A minibinder against a bacterial DUF1971 domain-containing protein

Target sequence: MNYQNEALPQGAVKAGSTPSMTEETVVPGILKKHLAPKGKFGYLVVEEGALQFVWEDDADNVLDADPEHPILIFPERYHHVSITGKVRFRVEFYDVGGIDIADSLSNEGERPGEDFL

Starting binder sequence: NLKYNLTRKQLARHLRKATRMFARADRLKASGKVSKAKVDRLDQEAIDFGNLLFDIMVEQFYQ

Predicted starting complex, target first:
């Protein structure tokens, strides 16, 4: 087992969370190259089962996660989750610098991915 | 302030579409019959869509 040994920074303020996801309901983008929302730490919490987490810039270092070993997701660092079996998990978000996700979604003009809505 | 106003049902439908886009790119890659450039483009489209949907989900439903 290869666990991360990071903790949420002191003073981090919870800004939101995904719903619980399972191997059947996981958001597809998180299984590929993914970024946390700008300016936020992600905190991946496994509720049941286990999964693996991979930083795209450190791909040989596959991290394990389970209910006792969450993953701290640094802002602006590409990663993905690998589903290895039955699992239920969520991602919580914590503010680190005051950038509101709504501001990034309020931009006018073309947004990557919009054409598929 | 939000550009998008999706229902939970609409979001779920889009997430299933993103899943199919990833699966298509993976199948074409495995086939070896499609150029790397085309596979990379399709993969990037799925990545962009999935990241957009993730951001919409968080902003609309889970703050």
């Amino acid at each position: 087992m290869n666990y991360q040994n990071e903790a949420l920074p002191q003073g981090a303020v919870k800004a939101g969370s995904t719903p619980s996801m399972t191997e059947e309901t996981v958001v597809p983008g998180i299984l590929k190259k993914h970024l946390a929302p700008k300016g936020k730490f992600g905190y991946l919490v496994v509720e049941e089962g286990a999964l693996q987490f991979v930083w795209e810039d450190d791909a040989d270092n596959v991290l394990d996660a389970d209910p006792e070993h969450p993953i701290l997701i640094f802002p602006e660092r590409y990663h993905h989750v690998s589903i290895t079996g039955k699992v239920r998990f969520r991602v919580e978000f914590y503010d680190v610098g005051g950038i509101d996700i709504a501001d990034s979604l309020s931009n006018e003009g073309e947004r990557p991915g919009e054409d598929f809505l | 302030n939000l550009k998008y106003n999706l229902t939970r049902k609409q979001l779920a439908r889009h997430l299933r579409k993103a899943t199919r886009m990833f699966a298509r790119a993976d199948r074409l890659k495995a086939s070896g019959k499609v150029s790397k450039a085309k596979v990379d483009r399709l993969d990037q489209e799925a990545i962009d869509f999935g990241n957009l949907l993730f951001d919409i989900m968080v902003e609309q439903f889970y703050q």

All structures and binding outcomes described here were predicted computationally, and none has been measured.

The first round changed the binder's Tyr4 to Phe, and the predicted grip on the target was about as tight as before. This loop residue lost its hydrogen bond to the target's Glu114, but the ring still lay against Glu114 and Leu117. The hydroxyl appeared dispensable, and the starting design was retained.

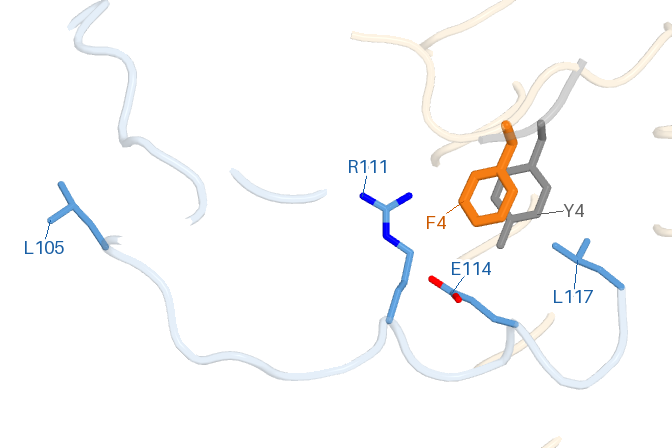
Tyr4 to Phe near the target's Glu114 and Leu117, with the old side chain gray, the new one orange and target residues blue. Throughout, dashed lines are the polar contacts of just the one model drawn; only those that persist from model to model count as bonds in the text.

When the binder's Lys3 was changed to Asn, predicted binding stayed put. Lysine had formed a salt bridge with the target's Glu114 and a hydrogen bond to the Gly109 backbone, whereas asparagine made no lasting contact. Such loop interactions may be worth little when water competes for them. The mutation was not kept.

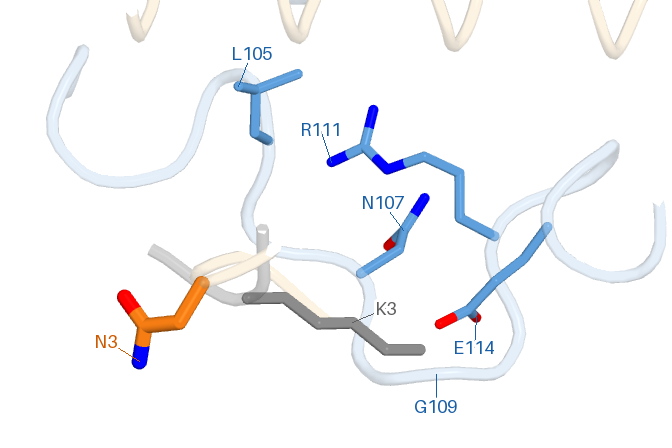
Lys3 to Asn, with the target's Gly109, Arg111 and Glu114.

The Asp55 to Lys variant was likely to bind less avidly than the starting design. Aspartate, in the binder's second helix, had touched the target's Leu105, and with lysine the complex could not be modelled reliably. A positive charge may have been unwelcome near the target's Arg111. Aspartate stayed.

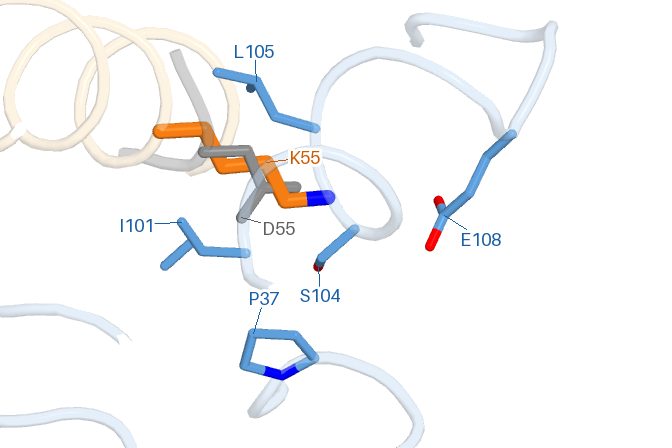
Asp55 to Lys, with the target's Pro37, Leu105 and Glu108.

Changing Leu2 to Phe was expected to make little difference to binding. The leucine, in the binder's opening loop, had no steady partner, while the ring reached the target's Leu105. Elsewhere the binder's Phe49 lost touch with the target's Gly113. The added hydrophobic contact brought no evident net benefit and was not adopted.

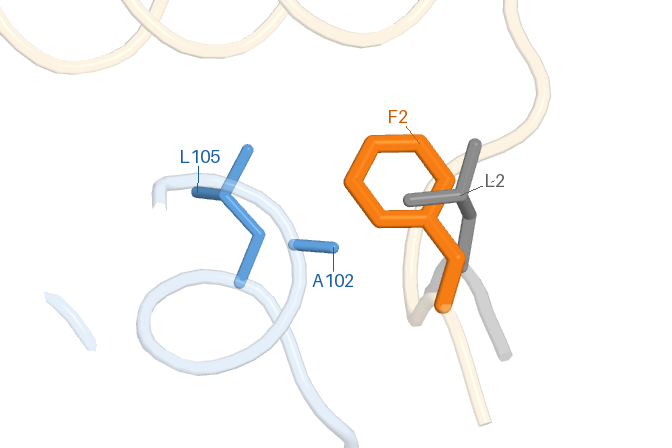
Leu2 to Phe, with the target's Ala102 and Leu105.

With Leu2 changed to Lys, the modelled binder engaged the target about as strongly as the starting design did. Lysine only grazed the target's Ser106, to which the backbone of the binder's Asn1 gained a hydrogen bond. Tolerance of both a ring and a charge suggested that position 2 contributed little. Leucine remained.

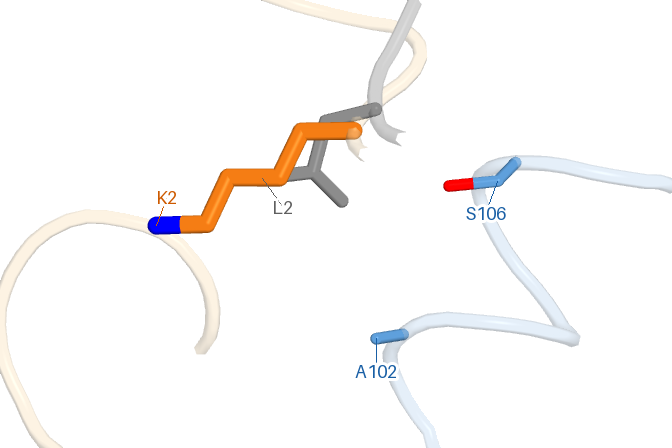
Leu2 to Lys, with the target's Ala102 and Ser106.

The next round took Leu52 to Lys, and the predicted grip loosened. From the binder's second helix, leucine had nestled against the target's Arg111, Gly113, Glu114 and Leu117. The variant had no dependable bound structure, but burying a charge in place of this nonpolar contact would plausibly be costly. It was set aside.

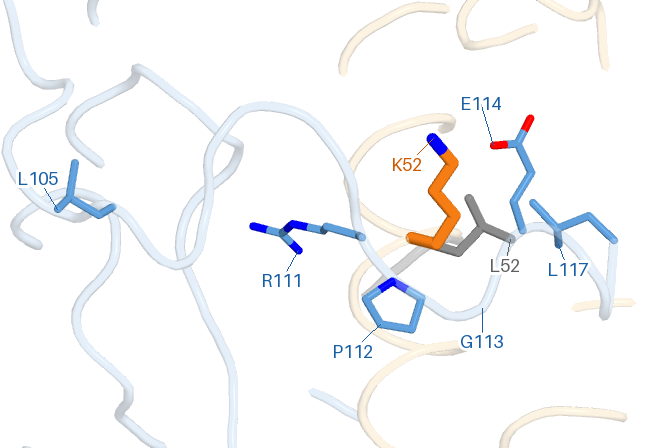
Leu52 to Lys, with the target's Arg111, Gly113, Glu114 and Leu117.

On changing the binder's Asn51 to Lys, predicted binding went down. Asparagine had rested against the target's His34 and hydrogen-bonded to it, and the lysine variant could not be placed with confidence. A long, positive side chain probably fitted poorly where a short amide had served, beside the target's Lys32 and Lys33. The starting design still stood.

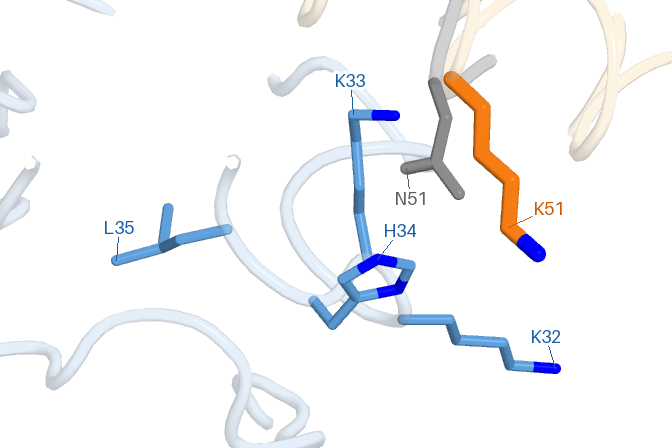
Asn51 to Lys, with the target's Lys32, Lys33, His34 and Leu35.

A variant combining Glu45 to Gln with Val58 to Phe, both in the second helix, was likely to bind far more avidly than the starting design. Gln45 touched the target's Phe116, as glutamate had. Val58 had met the target's Phe93 and Ile101, whereas the larger ring gave up Ile101 and spread across Ala15, Pro37, Lys40 and Phe93. The binder's Asp55 also gained a hydrogen bond to the target's Lys38 backbone and a contact with Arg111. Better filling of the surface by Phe58 was a plausible explanation, although neither mutation was tested alone. Both were carried forward in the new best design so far.

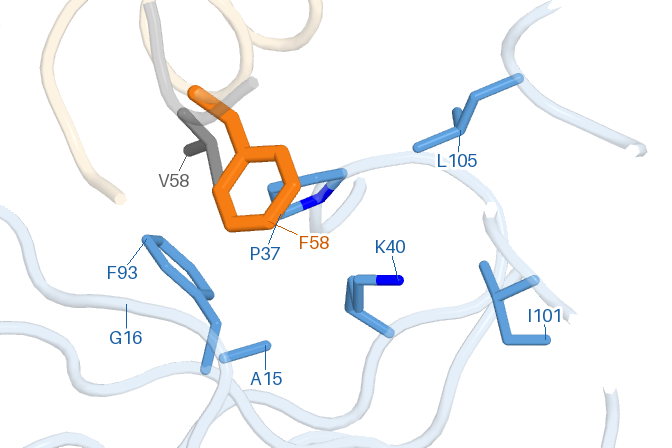
Val58 to Phe, with the target's Ala15, Pro37, Lys40, Phe93 and Ile101.

Adding Met21 to Ile and Leu52 to Trp was expected to make binding much weaker than in the best design so far. In the binder's first helix, isoleucine lost methionine's contact with the target's Phe116. Tryptophan met the same target residues as leucine, Gly113, Glu114 and Leu117, while the binder's Asn51 left the target's His34 for Tyr78. Shorter reach at 21, crowding at 52 or both could have been responsible. Neither was kept.

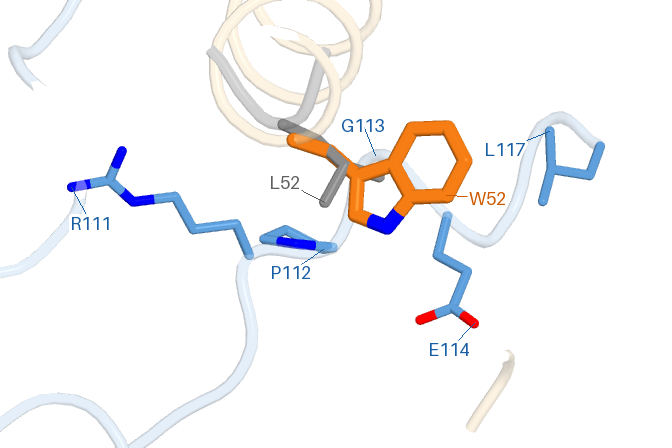
Leu52 to Trp, with the target's Gly113, Glu114 and Leu117.

With Leu53 to Tyr and Met57 to Gln in the second helix, the modelled binder engaged the target far less strongly than the best design so far. Position 53 exchanged a glancing contact with the target's Leu117 for one with Val27, and glutamine lost methionine's hold on Val27. The binder's Phe54 also left the target's Pro37 and Phe93. The pair seemed to disturb a hydrophobic patch, though their effects could not be separated, and both were dropped.

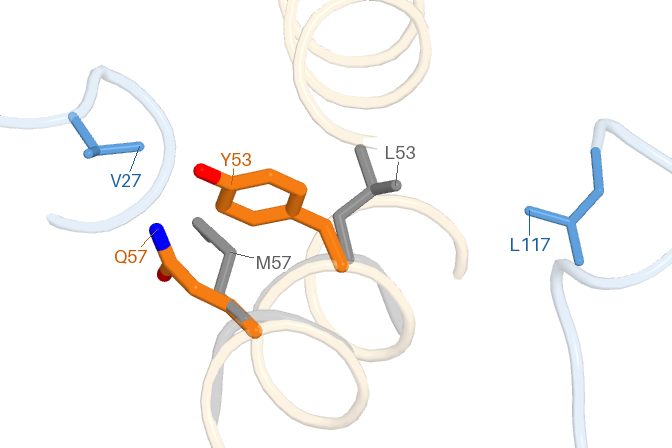
Leu53 to Tyr and Met57 to Gln, with the target's Val27 and Leu117.

After Glu59 to Arg and Tyr62 to Arg, the predicted grip was far looser, and no reliable complex emerged. The binder's Glu59 had no steady partner in the best design so far, but Tyr62, in the closing loop, lay across the target's Ser17, Thr18, Pro19 and Phe93 and shared a backbone hydrogen bond with Ser17. Either losing the ring or adding positive charge might have accounted for the result. The pair was discarded.

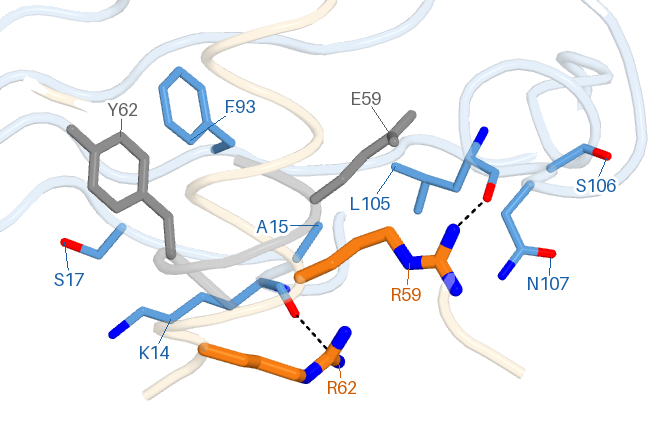
Glu59 to Arg and Tyr62 to Arg, with the target's Ser17, Phe93 and Leu105.

When Ile47 in the second helix was changed to Leu, predicted binding fell. Leucine kept the contact with the target's Lys33 and added Tyr78, and the binder's Asp43 gained a salt bridge to Lys33. However, the binder's Asp26 lost its salt bridge to the target's Lys32, and Asn51 again traded the target's His34 for Tyr78. A mere shift in branching had apparently unsettled the neighbouring polar contacts. Isoleucine was retained.

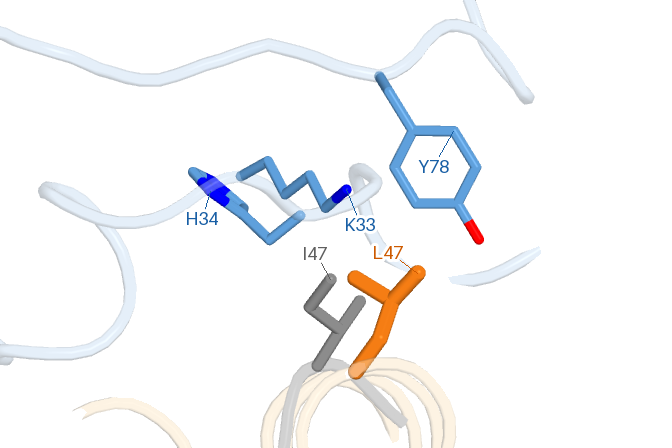
Ile47 to Leu, with the target's Lys33, His34 and Tyr78.

The Tyr62 to Glu variant was likely to bind far less avidly than the best design so far, and its bound position was uncertain. A flexible carboxylate would be a poor substitute for a flat ring against the target's Pro19 and Phe93. This single mutation suggested that losing the ring could also have sufficed to explain the earlier arginine result. Tyrosine stayed.

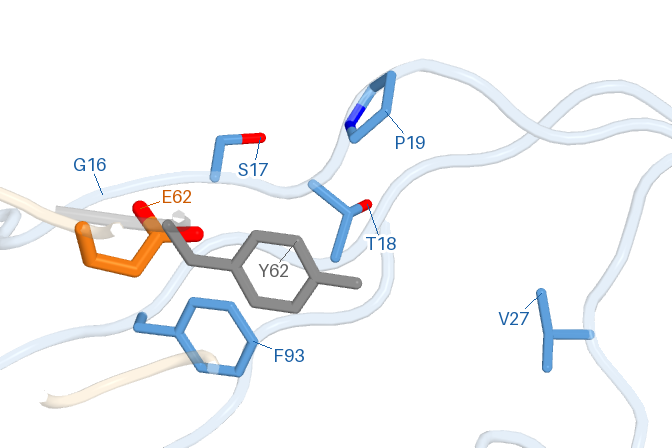
Tyr62 to Glu, with the target's Ser17, Thr18, Pro19 and Phe93.

Introducing Asn51 to Tyr was expected to weaken binding greatly. In the best design so far, asparagine fitted against the target's His34 and Leu35, hydrogen-bonding to the former and to the backbone of the latter. Tyrosine, like lysine, yielded no trustworthy complex, which pointed to a site needing a compact polar group. The mutation was not carried forward.

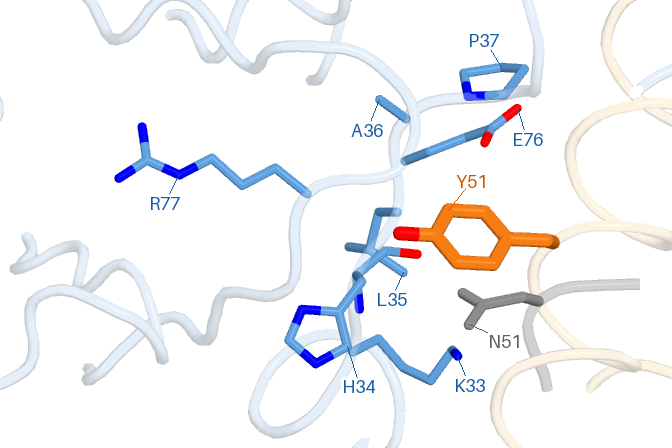
Asn51 to Tyr, with the target's Lys33, His34 and Leu35.

With Phe22 changed to Tyr, the modelled binder engaged the target more strongly than the best design so far. The ring, on the first helix, kept its contact with the target's Lys32 and now also met Gly29. No new hydrogen bond appeared, so the hydroxyl may simply have extended the fit along a polar edge. This variant became the best design so far.

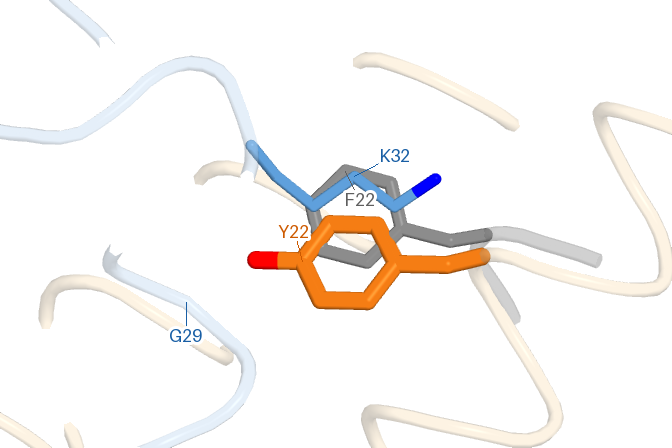
Phe22 to Tyr, with the target's Gly29 and Lys32.

Tyr62 to Phe left the predicted grip essentially unchanged. Phenylalanine preserved the backbone hydrogen bond to the target's Ser17 and the contacts with Ser17, Thr18, Pro19 and Phe93. Set beside the charged replacements, this implied that the ring mattered and its hydroxyl did not. The design kept tyrosine.

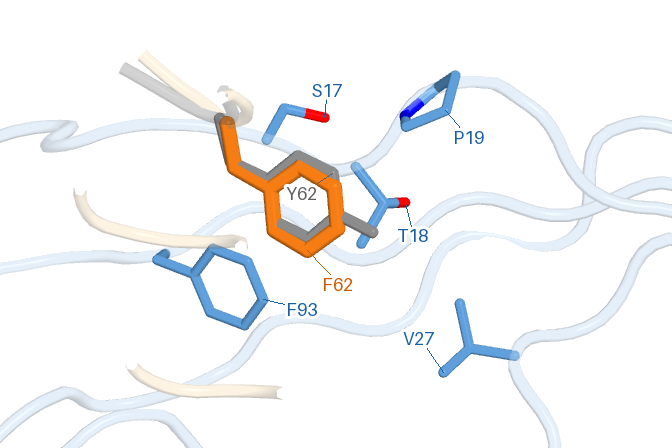
Tyr62 to Phe, with the target's Ser17, Thr18, Pro19 and Phe93.

When the binder's Asn1 was changed to Gln, predicted binding declined. Neither residue held a steady contact with the target. Farther away, the binder's Asn51 lost contacts with the target's Lys33 and Leu35, and Phe54 lost Val27, but the contacts did not explain how a terminal mutation caused this. It was not adopted.

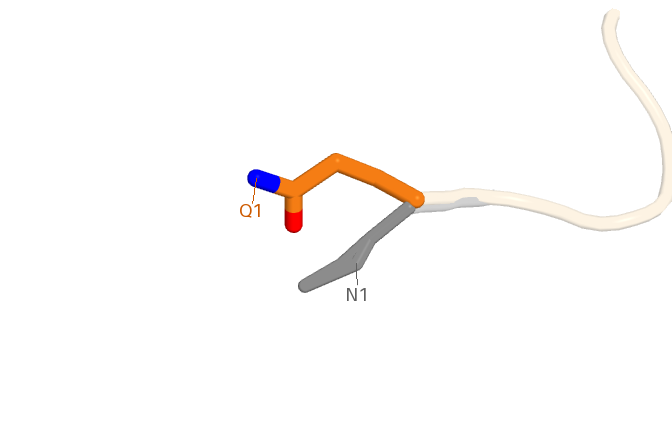
Asn1 to Gln, with no target residue close enough to be drawn.

The Leu15 to Ala variant was likely to bind far less avidly than the best design so far. Leucine, in the first helix, had only brushed the target's Val27 and Pro28, and alanine still brushed Pro28. Amid other shifts, the binder's Asn51 lost the target's Leu35 and Phe54 lost Pro37. So large an effect from so light a contact suggested that leucine might support the binder's own helices. Leucine was kept.

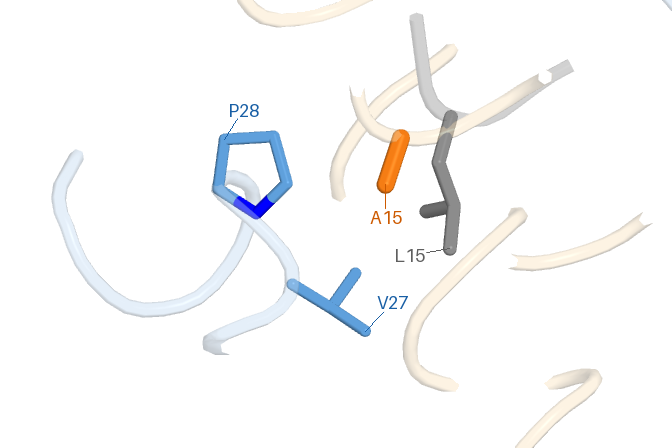
Leu15 to Ala, with the target's Val27 and Pro28.

The best design overall carried Phe22 to Tyr, Glu45 to Gln and Val58 to Phe. It had a confidently modelled interface and was predicted to bind far better than the starting design.

Final binder sequence: NLKYNLTRKQLARHLRKATRMYARADRLKASGKVSKAKVDRLDQQAIDFGNLLFDIMFEQFYQ

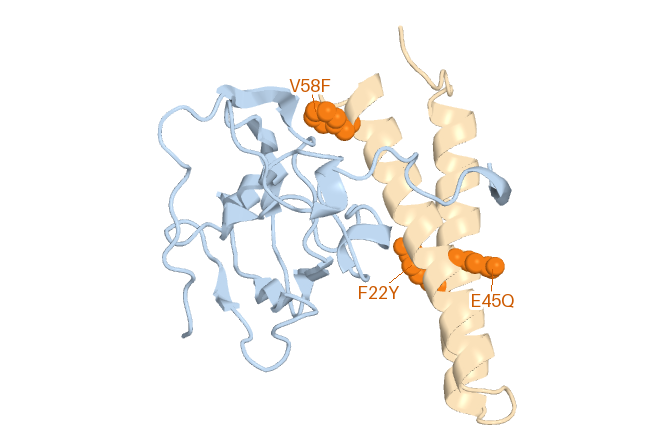
The final complex, with the target pale blue, the binder pale orange and the mutated side chains as orange spheres.

The predictions favored a binder that brought aromatic rings to the surface around the target's Phe93: Phe54, Phe58 (introduced together with Gln45), and either Tyr or Phe at 62. They favored Tyr22 against the target's Gly29 and Lys32, and Leu52 against Gly113, Glu114 and Leu117. The preferred design also kept Met21 and Phe49 on the target's Phe116 and Met57 on Val27, though these were not tested individually. Its polar anchors were a compact Asn51 at the target's His34 and neighbouring backbone, and an acidic Asp55 that ended in a salt bridge with the target's Arg111.

The predictions disfavored lysine at binder positions 51, 52 and 55, a bulky ring at 51 and a charge in place of the ring at 62. They also favored leaving Leu15, Ile47 and, for unclear reasons, Asn1 alone. Positions 2 to 4 tolerated the mutations tried, even where a salt bridge or hydrogen bond was lost.